Designing a minibinder against the bacterial toxin-antitoxin biofilm protein TabA

Target sequence: MIVDQIKNAELYACISERINKALNYIKRTDFLKMEPGKYEIDDDNIFAIVNNYETKDPAECNFETHKKYIDVQYVAKGVELMGYAPLDNQEVIAPYSEENDITFYKGEKSFTKVDEGMFAIFFPNDVHTPGAKKDNPQSVRKVVVKVKVD

Starting minibinder: GNKPPAEAREIRARARVPRREMARIAAEYRRAFSRHGDNRYHPEPERIMRRLNAAYDRWRALMDELNA

Co-folded model of the target and the binder:
Amino acid sequence: MIVDQIKNAELYACISERINKALNYIKRTDFLKMEPGKYEIDDDNIFAIVNNYETKDPAECNFETHKKYIDVQYVAKGVELMGYAPLDNQEVIAPYSEENDITFYKGEKSFTKVDEGMFAIFFPNDVHTPGAKKDNPQSVRKVVVKVKVD
Amino acid sequence: GNKPPAEAREIRARARVPRREMARIAAEYRRAFSRHGDNRYHPEPERIMRRLNAAYDRWRALMDELNA
Repeated sequence: MIVDQIKNAELYACISERINKALNYIKRTDFLKMEPGKYEIDDDNIFAIVNNYETKDPAECNFETHKKYIDVQYVAKGVELMGYAPLDNQEVIAPYSEENDITFYKGEKSFTKVDEGMFAIFFPNDVHTPGAKKDNPQSVRKVVVKVKVD
Repeated sequence: GNKPPAEAREIRARARVPRREMARIAAEYRRAFSRHGDNRYHPEPERIMRRLNAAYDRWRALMDELNA
């Protein structure tokens, strides 16, 4: 797991060319002027999902991994808590879906505040919970750039 | 813990119901998630996930009872 401000994105450029492309896309894009939806960046190798939602109680939030894609998540407006634990012996509550590239879990996790202008990177072994409220529900504009593994 | 065999059998039998519900609801979630693409915040898959979490909580409570 990586969590940082988008202004520091250059520190992570060496991880992979596709992660660097994802971070550069985030830096150059005004997501507040875009419709929610899916946007191709490099065919199915890199694409963005733009959403609006309200944050909710941490107990109601999903706890998930992906096998085929790395998540580069960016908070364009608002703030949320993101849960994290390393993949270990977590209870699987919905098995891996090949179509959706997702597995759902239950388990203990640590929360980090992700403010407007911050990003998080979740690798396939990072079990993560997006969209948790800190205190009261807040409106969030969220970007998830999916980066294909390898 | 060590429970009498008859009591342990009863708890495991009761746990099968929510466990089977979890499997059915997980399949329902996958179909609803696919219908709405990458929009995980659509009300339909969110409602189904709440039902899945409720079934898991019932199953977990029985497993905690079994192992107490």

All structures and binding effects described here were computed, and none was measured.

The first variant, E46K/R60Y, was predicted to bind far worse than the starting design. Binder Glu46 had formed a salt bridge with target Lys56, while Arg60, also on the binder's second helix, had only grazed target Glu91. The variant could not be placed reliably on the target, so its contacts are unknown. A lysine facing Lys56 may have caused repulsion, but the two mutations cannot be judged separately.

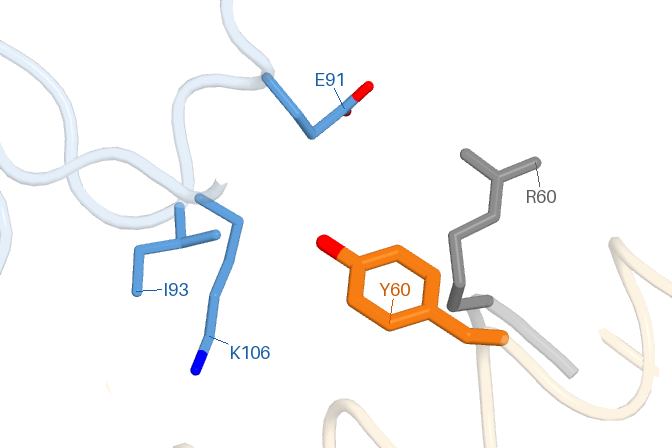
R60Y laid onto the earlier design's pose near target Glu91, Ile93 and Lys106, with the old side chain gray, the new one orange and target residues blue. Each close-up shows one of several predicted models, with close polar atoms joined by dashes; the text goes by what most predictions agree on, which may be fewer bonds.

R30Y, on the first helix, came out far ahead in the prediction and became the template. Arg30 had rested against target Ser97. Tyr30 kept that contact, added Ala94, Ile102 and Phe104, and hydrogen-bonded to the target backbone at Pro95 and Ile102. Binder Tyr56 also gained a hydrogen bond to target Glu91. Tyrosine probably suited this site because its ring could cover nonpolar surface while its hydroxyl reached backbone polar groups.

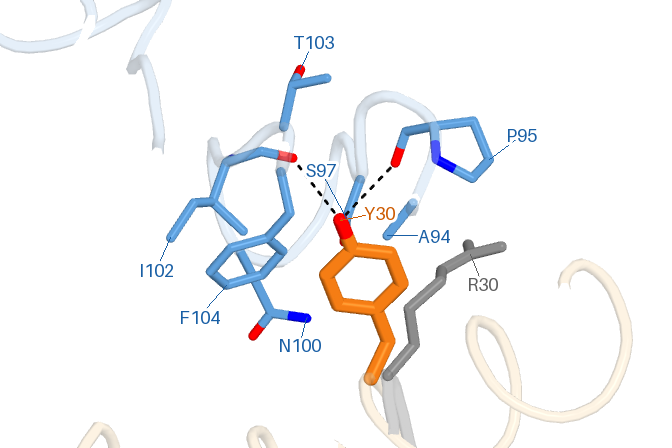
R30Y with target Ala94, Pro95, Ser97, Asn100, Ile102 and Phe104.

The predicted effect of F33L/W59Y was positive, and both mutations were carried forward. On the first helix, Leu33 lay against target Asn100 as Phe33 had. On the second, Tyr59 only brushed target Glu91, with which Trp59 had made fuller contact. Binder Tyr30 gained contact with Asn100, while Ser34 lost its hydrogen bond to it. The smaller leucine may have let Tyr30 settle closer, although this variant alone could not apportion the credit.

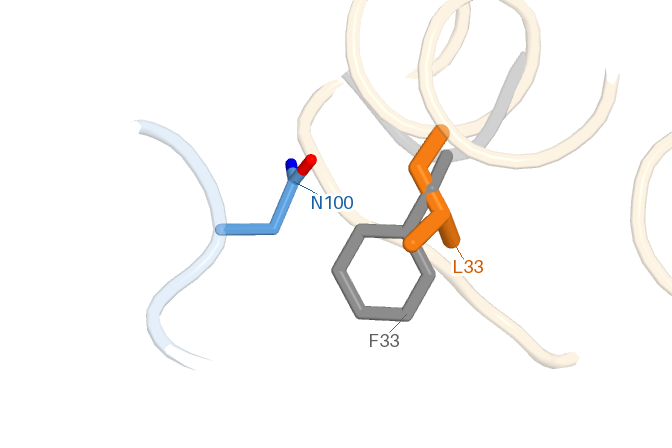
F33L beside target Asn100.

L33V/Y41A was predicted to be strongly deleterious. Val33 hardly reached target Asn100, and Ala41, in the binder's loop, gave up the tyrosine's contacts with target Asn51 and Tyr53. Binder Asp38 also lost a hydrogen bond to Asn100, and Met49 lost contact with target Asn62. Both side chains had shrunk, so either or both may have left the interface underfilled.

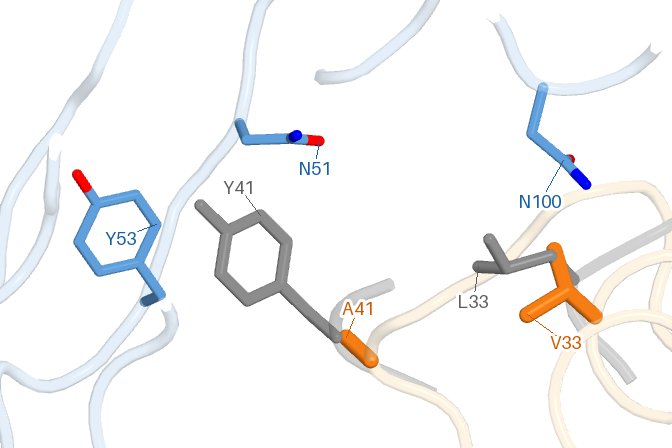
Y41A and L33V with target Asn51, Tyr53 and Asn100.

Y41V on its own was predicted to be neutral, and the template kept its tyrosine. Val41 still lay against target Tyr53, though no longer against Asn51. Elsewhere, binder Ser34 regained its bond to Asn100 and Arg40 met Phe104, while Glu46 lost its salt bridge to Lys56. A modest nonpolar side chain therefore seemed sufficient at position 41.

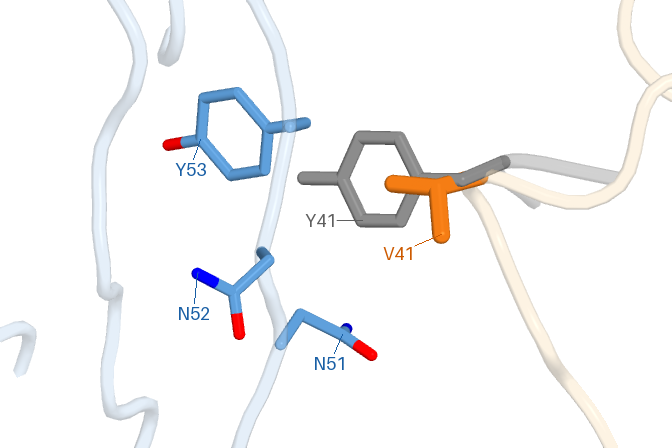
Y41V beside target Asn51, Asn52 and Tyr53.

With Y30Q, the design fell far behind in the prediction. Gln30 touched target Ser97 and hydrogen-bonded to Asn100, but it lost the tyrosine's contacts with Ala94, Ile102 and Phe104 and its bonds to the backbone of Pro95 and Ile102. Binder Asp38 also let go of Asn100. New polar contacts were apparently a poor substitute for a ring that filled the site.

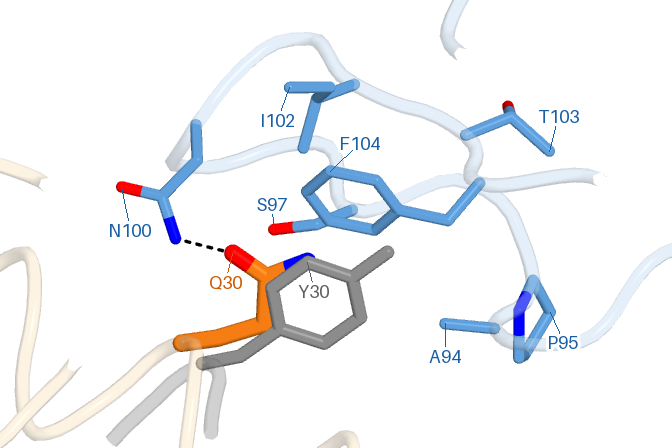
Y30Q among target Ala94, Pro95, Ser97, Asn100, Ile102 and Phe104.

R60K was predicted to be harmless but offered no gain, so it was not kept. In the template, binder Arg60 formed a salt bridge with target Glu91, whereas Lys60 made no lasting contact. Arg19 on the first helix paired with Glu91 instead, which may have compensated.

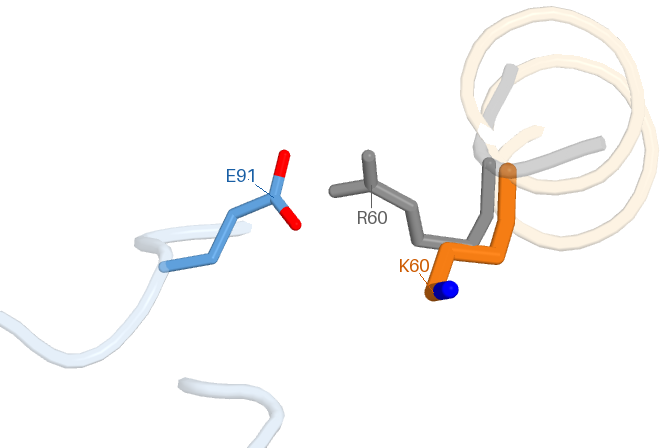
R60K near target Glu91.

The variant D38Y/R60E was predicted to bind much worse. In the binder's loop, Asp38 had hydrogen-bonded to target Asn100, while Tyr38 lay against Glu99 and Asn100 and bonded to Glu99. Glu60 lost the salt bridge to target Glu91. Binder Arg19 again took it up, but Tyr56 lost its hydrogen bond there. An acid near Glu91 or a bulky ring in the loop could each have been responsible.

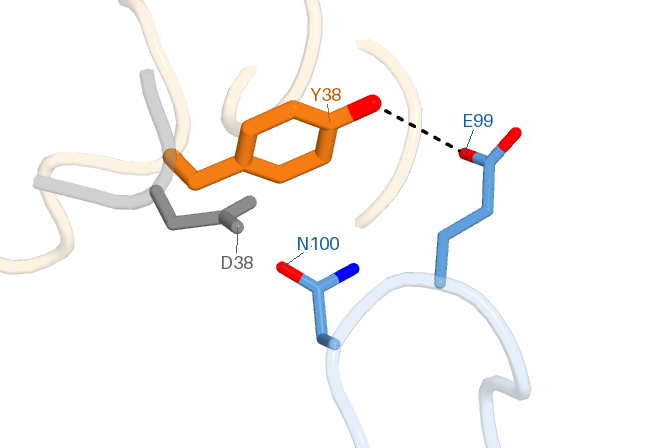
D38Y beside target Glu99 and Asn100.

The loop mutation R40Q was predicted to be helpful and joined the template. Arg40 had formed a salt bridge with target Glu64. Gln40 hydrogen-bonded to both Asn62 and Glu64 and rested against Phe104. Binder Tyr30 added a bond to the backbone of target Ala94 and Ser34 recovered its bond to Asn100, although Tyr41 lost contact with Asn51. The shorter, neutral amide, which can both donate and accept hydrogen bonds, seemed to fit this mixed patch better than a charge did.

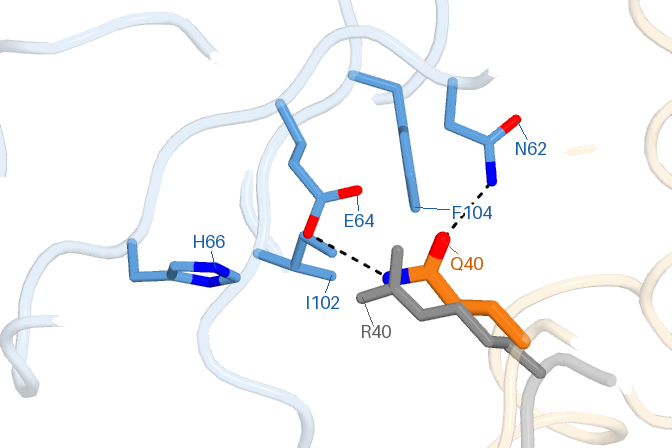
R40Q with target Asn62, Glu64, His66, Ile102 and Phe104.

Y59W, which restored the original tryptophan, made no clear difference to predicted binding, and Tyr59 stayed. Trp59 leaned more fully on target Glu91, and binder Tyr30 picked up contact with Pro95. Since either ring served, the earlier gain from F33L/W59Y probably came from Leu33, though the template had changed in between.

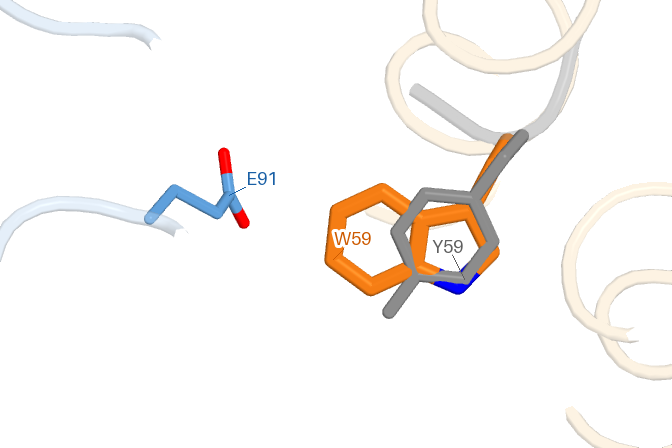
Y59W beside target Glu91.

The predicted effect of Y30T was strongly negative. Of the tyrosine's target partners, Thr30 retained only Ser97, and all its hydrogen bonds to the backbone were gone. Binder Gln40 lost contact with Phe104, and a new bond from Tyr29 to target Asn62 did not make up for the losses. Threonine also carries a hydroxyl, but presumably on too short a side chain to reach the same partners.

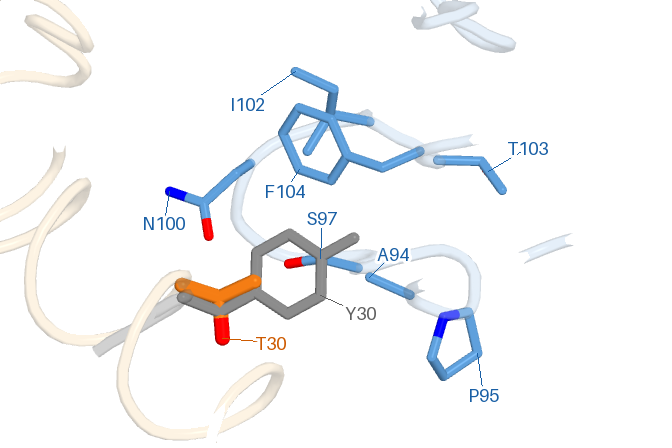
Y30T among target Ala94, Pro95, Ser97, Asn100, Ile102 and Phe104.

E46L came out behind in the prediction. Binder Glu46 had paired with target Lys56, which Leu46 only skimmed, while Tyr30 gained contact with Pro95. The result suggested that an acid suits this position. However, the same salt bridge had disappeared in the Y41V variant at no evident cost, so its loss may not be the whole explanation.

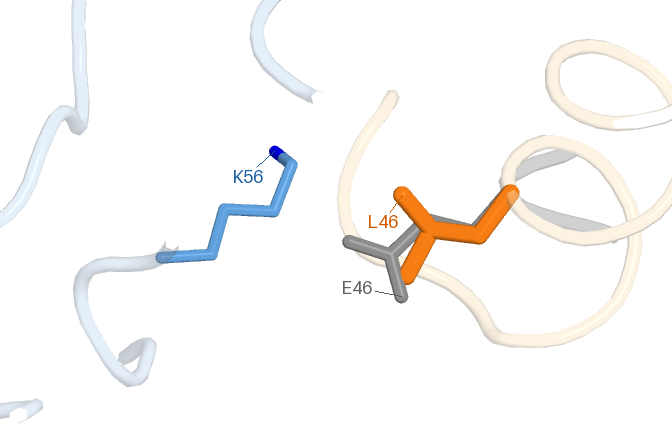
E46L near target Lys56.

Y41V, now on the template carrying Gln40, was again predicted to be neutral and was not adopted. Tyrosine and valine both lay against target Tyr53, and no other contact changed. This supported the view that the position does not need a ring.

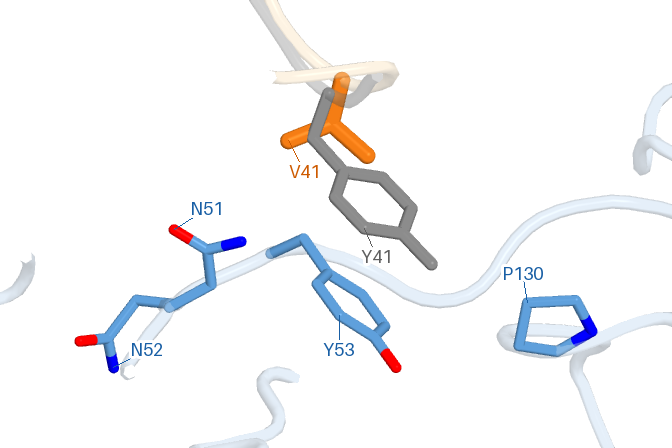
Y41V with target Asn51, Asn52, Tyr53 and Pro130.

Y30K/L52E was predicted to be very harmful. Binder Tyr30 had spanned the target surface from Ala94 to Phe104, and Leu52, on the second helix, had sat against target Ile93. Modelling produced no dependable complex for the variant. Both mutations put a charge where there had been nonpolar contact, a plausible cause, but their separate shares are unknown.

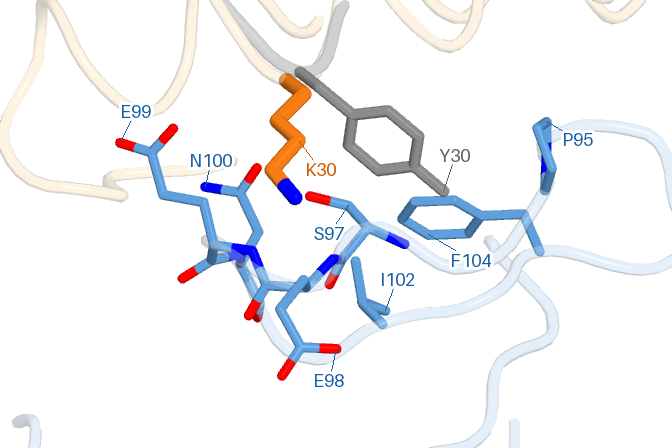
Y30K laid onto the earlier design's pose near target Pro95, Ser97, Glu98, Glu99, Asn100, Ile102 and Phe104.

Y59G was predicted to bind worse. Binder Tyr59 had touched target Glu91 only lightly, Gly59 made no persistent contact, and neighboring Arg60 lost its salt bridge to Glu91. These changes hardly explain the result, since that bridge had been replaceable in R60K. Glycine may also have loosened the second helix.

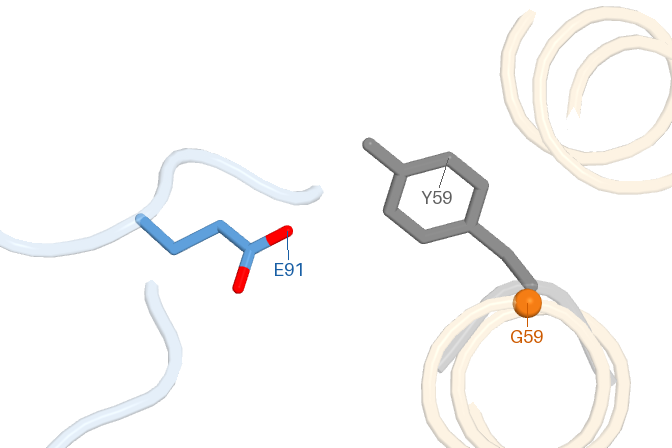
Y59G near target Glu91.

For Y56R, also on the second helix, the predicted effect was negative. Tyr56 had hydrogen-bonded to target Glu91 and lain against Glu91, Ile93 and Lys106. Arg56 formed a salt bridge with Glu91 and still touched Lys106, but it lost Ile93, and binder Arg60 lost its own bridge. The variant seemed to trade useful nonpolar contact for a charge pair that the template already had.

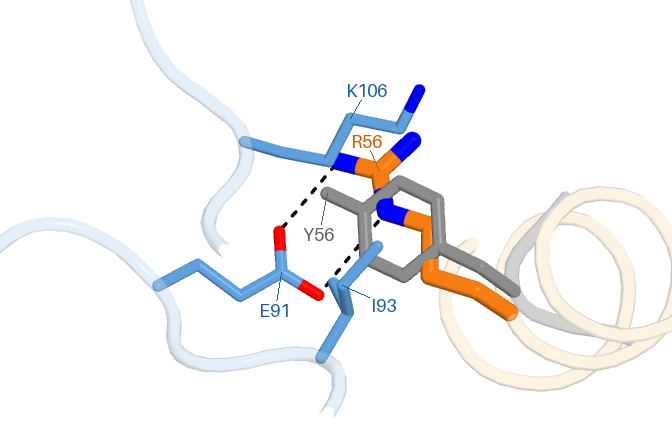
Y56R with target Glu91, Ile93 and Lys106.

The best design overall carried R30Y/F33L/R40Q/W59Y. It was predicted to bind far better than the starting design, and its interface was modelled with confidence.

Final minibinder: GNKPPAEAREIRARARVPRREMARIAAEYYRALSRHGDNQYHPEPERIMRRLNAAYDRYRALMDELNA

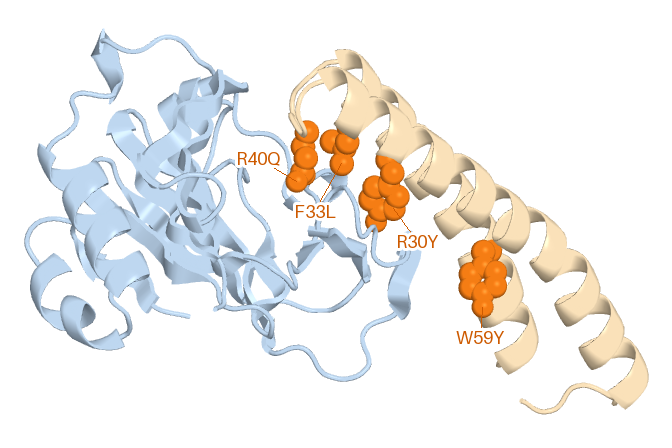
The whole final complex, with the target pale blue, the binder pale orange and the side chains that differ from the start as orange spheres.

Above all, the predictions favor tyrosine at binder position 30, with its ring against target Ala94, Ile102 and Phe104 and hydrogen bonds to the nearby backbone. Arginine, glutamine and threonine were all much poorer there. They also favor glutamine at 40 for target Asn62, Glu64 and Phe104, tyrosine at 56 across Glu91, Ile93 and Lys106, glutamate at 46 opposite Lys56, and probably leucine at 33 beside Asn100. Binder Met22, Ala26, Tyr29, Met49 and Leu52 supplied further nonpolar contact, and Ser34, Asp38 and Asn53 supplied hydrogen bonds, but none was tested alone.

There is more freedom at binder position 41 (tyrosine or valine), 59 (tyrosine or tryptophan) and 60 (arginine or lysine). The predictions argue against glycine at 59 and against giving up either key tyrosine for a polar or charged side chain. On the weaker evidence of paired mutations, they also discourage shrinking 33 and 41 together, placing a bulky ring at 38 or a charge against target Ile93, and facing target Lys56 or Glu91 with a like charge.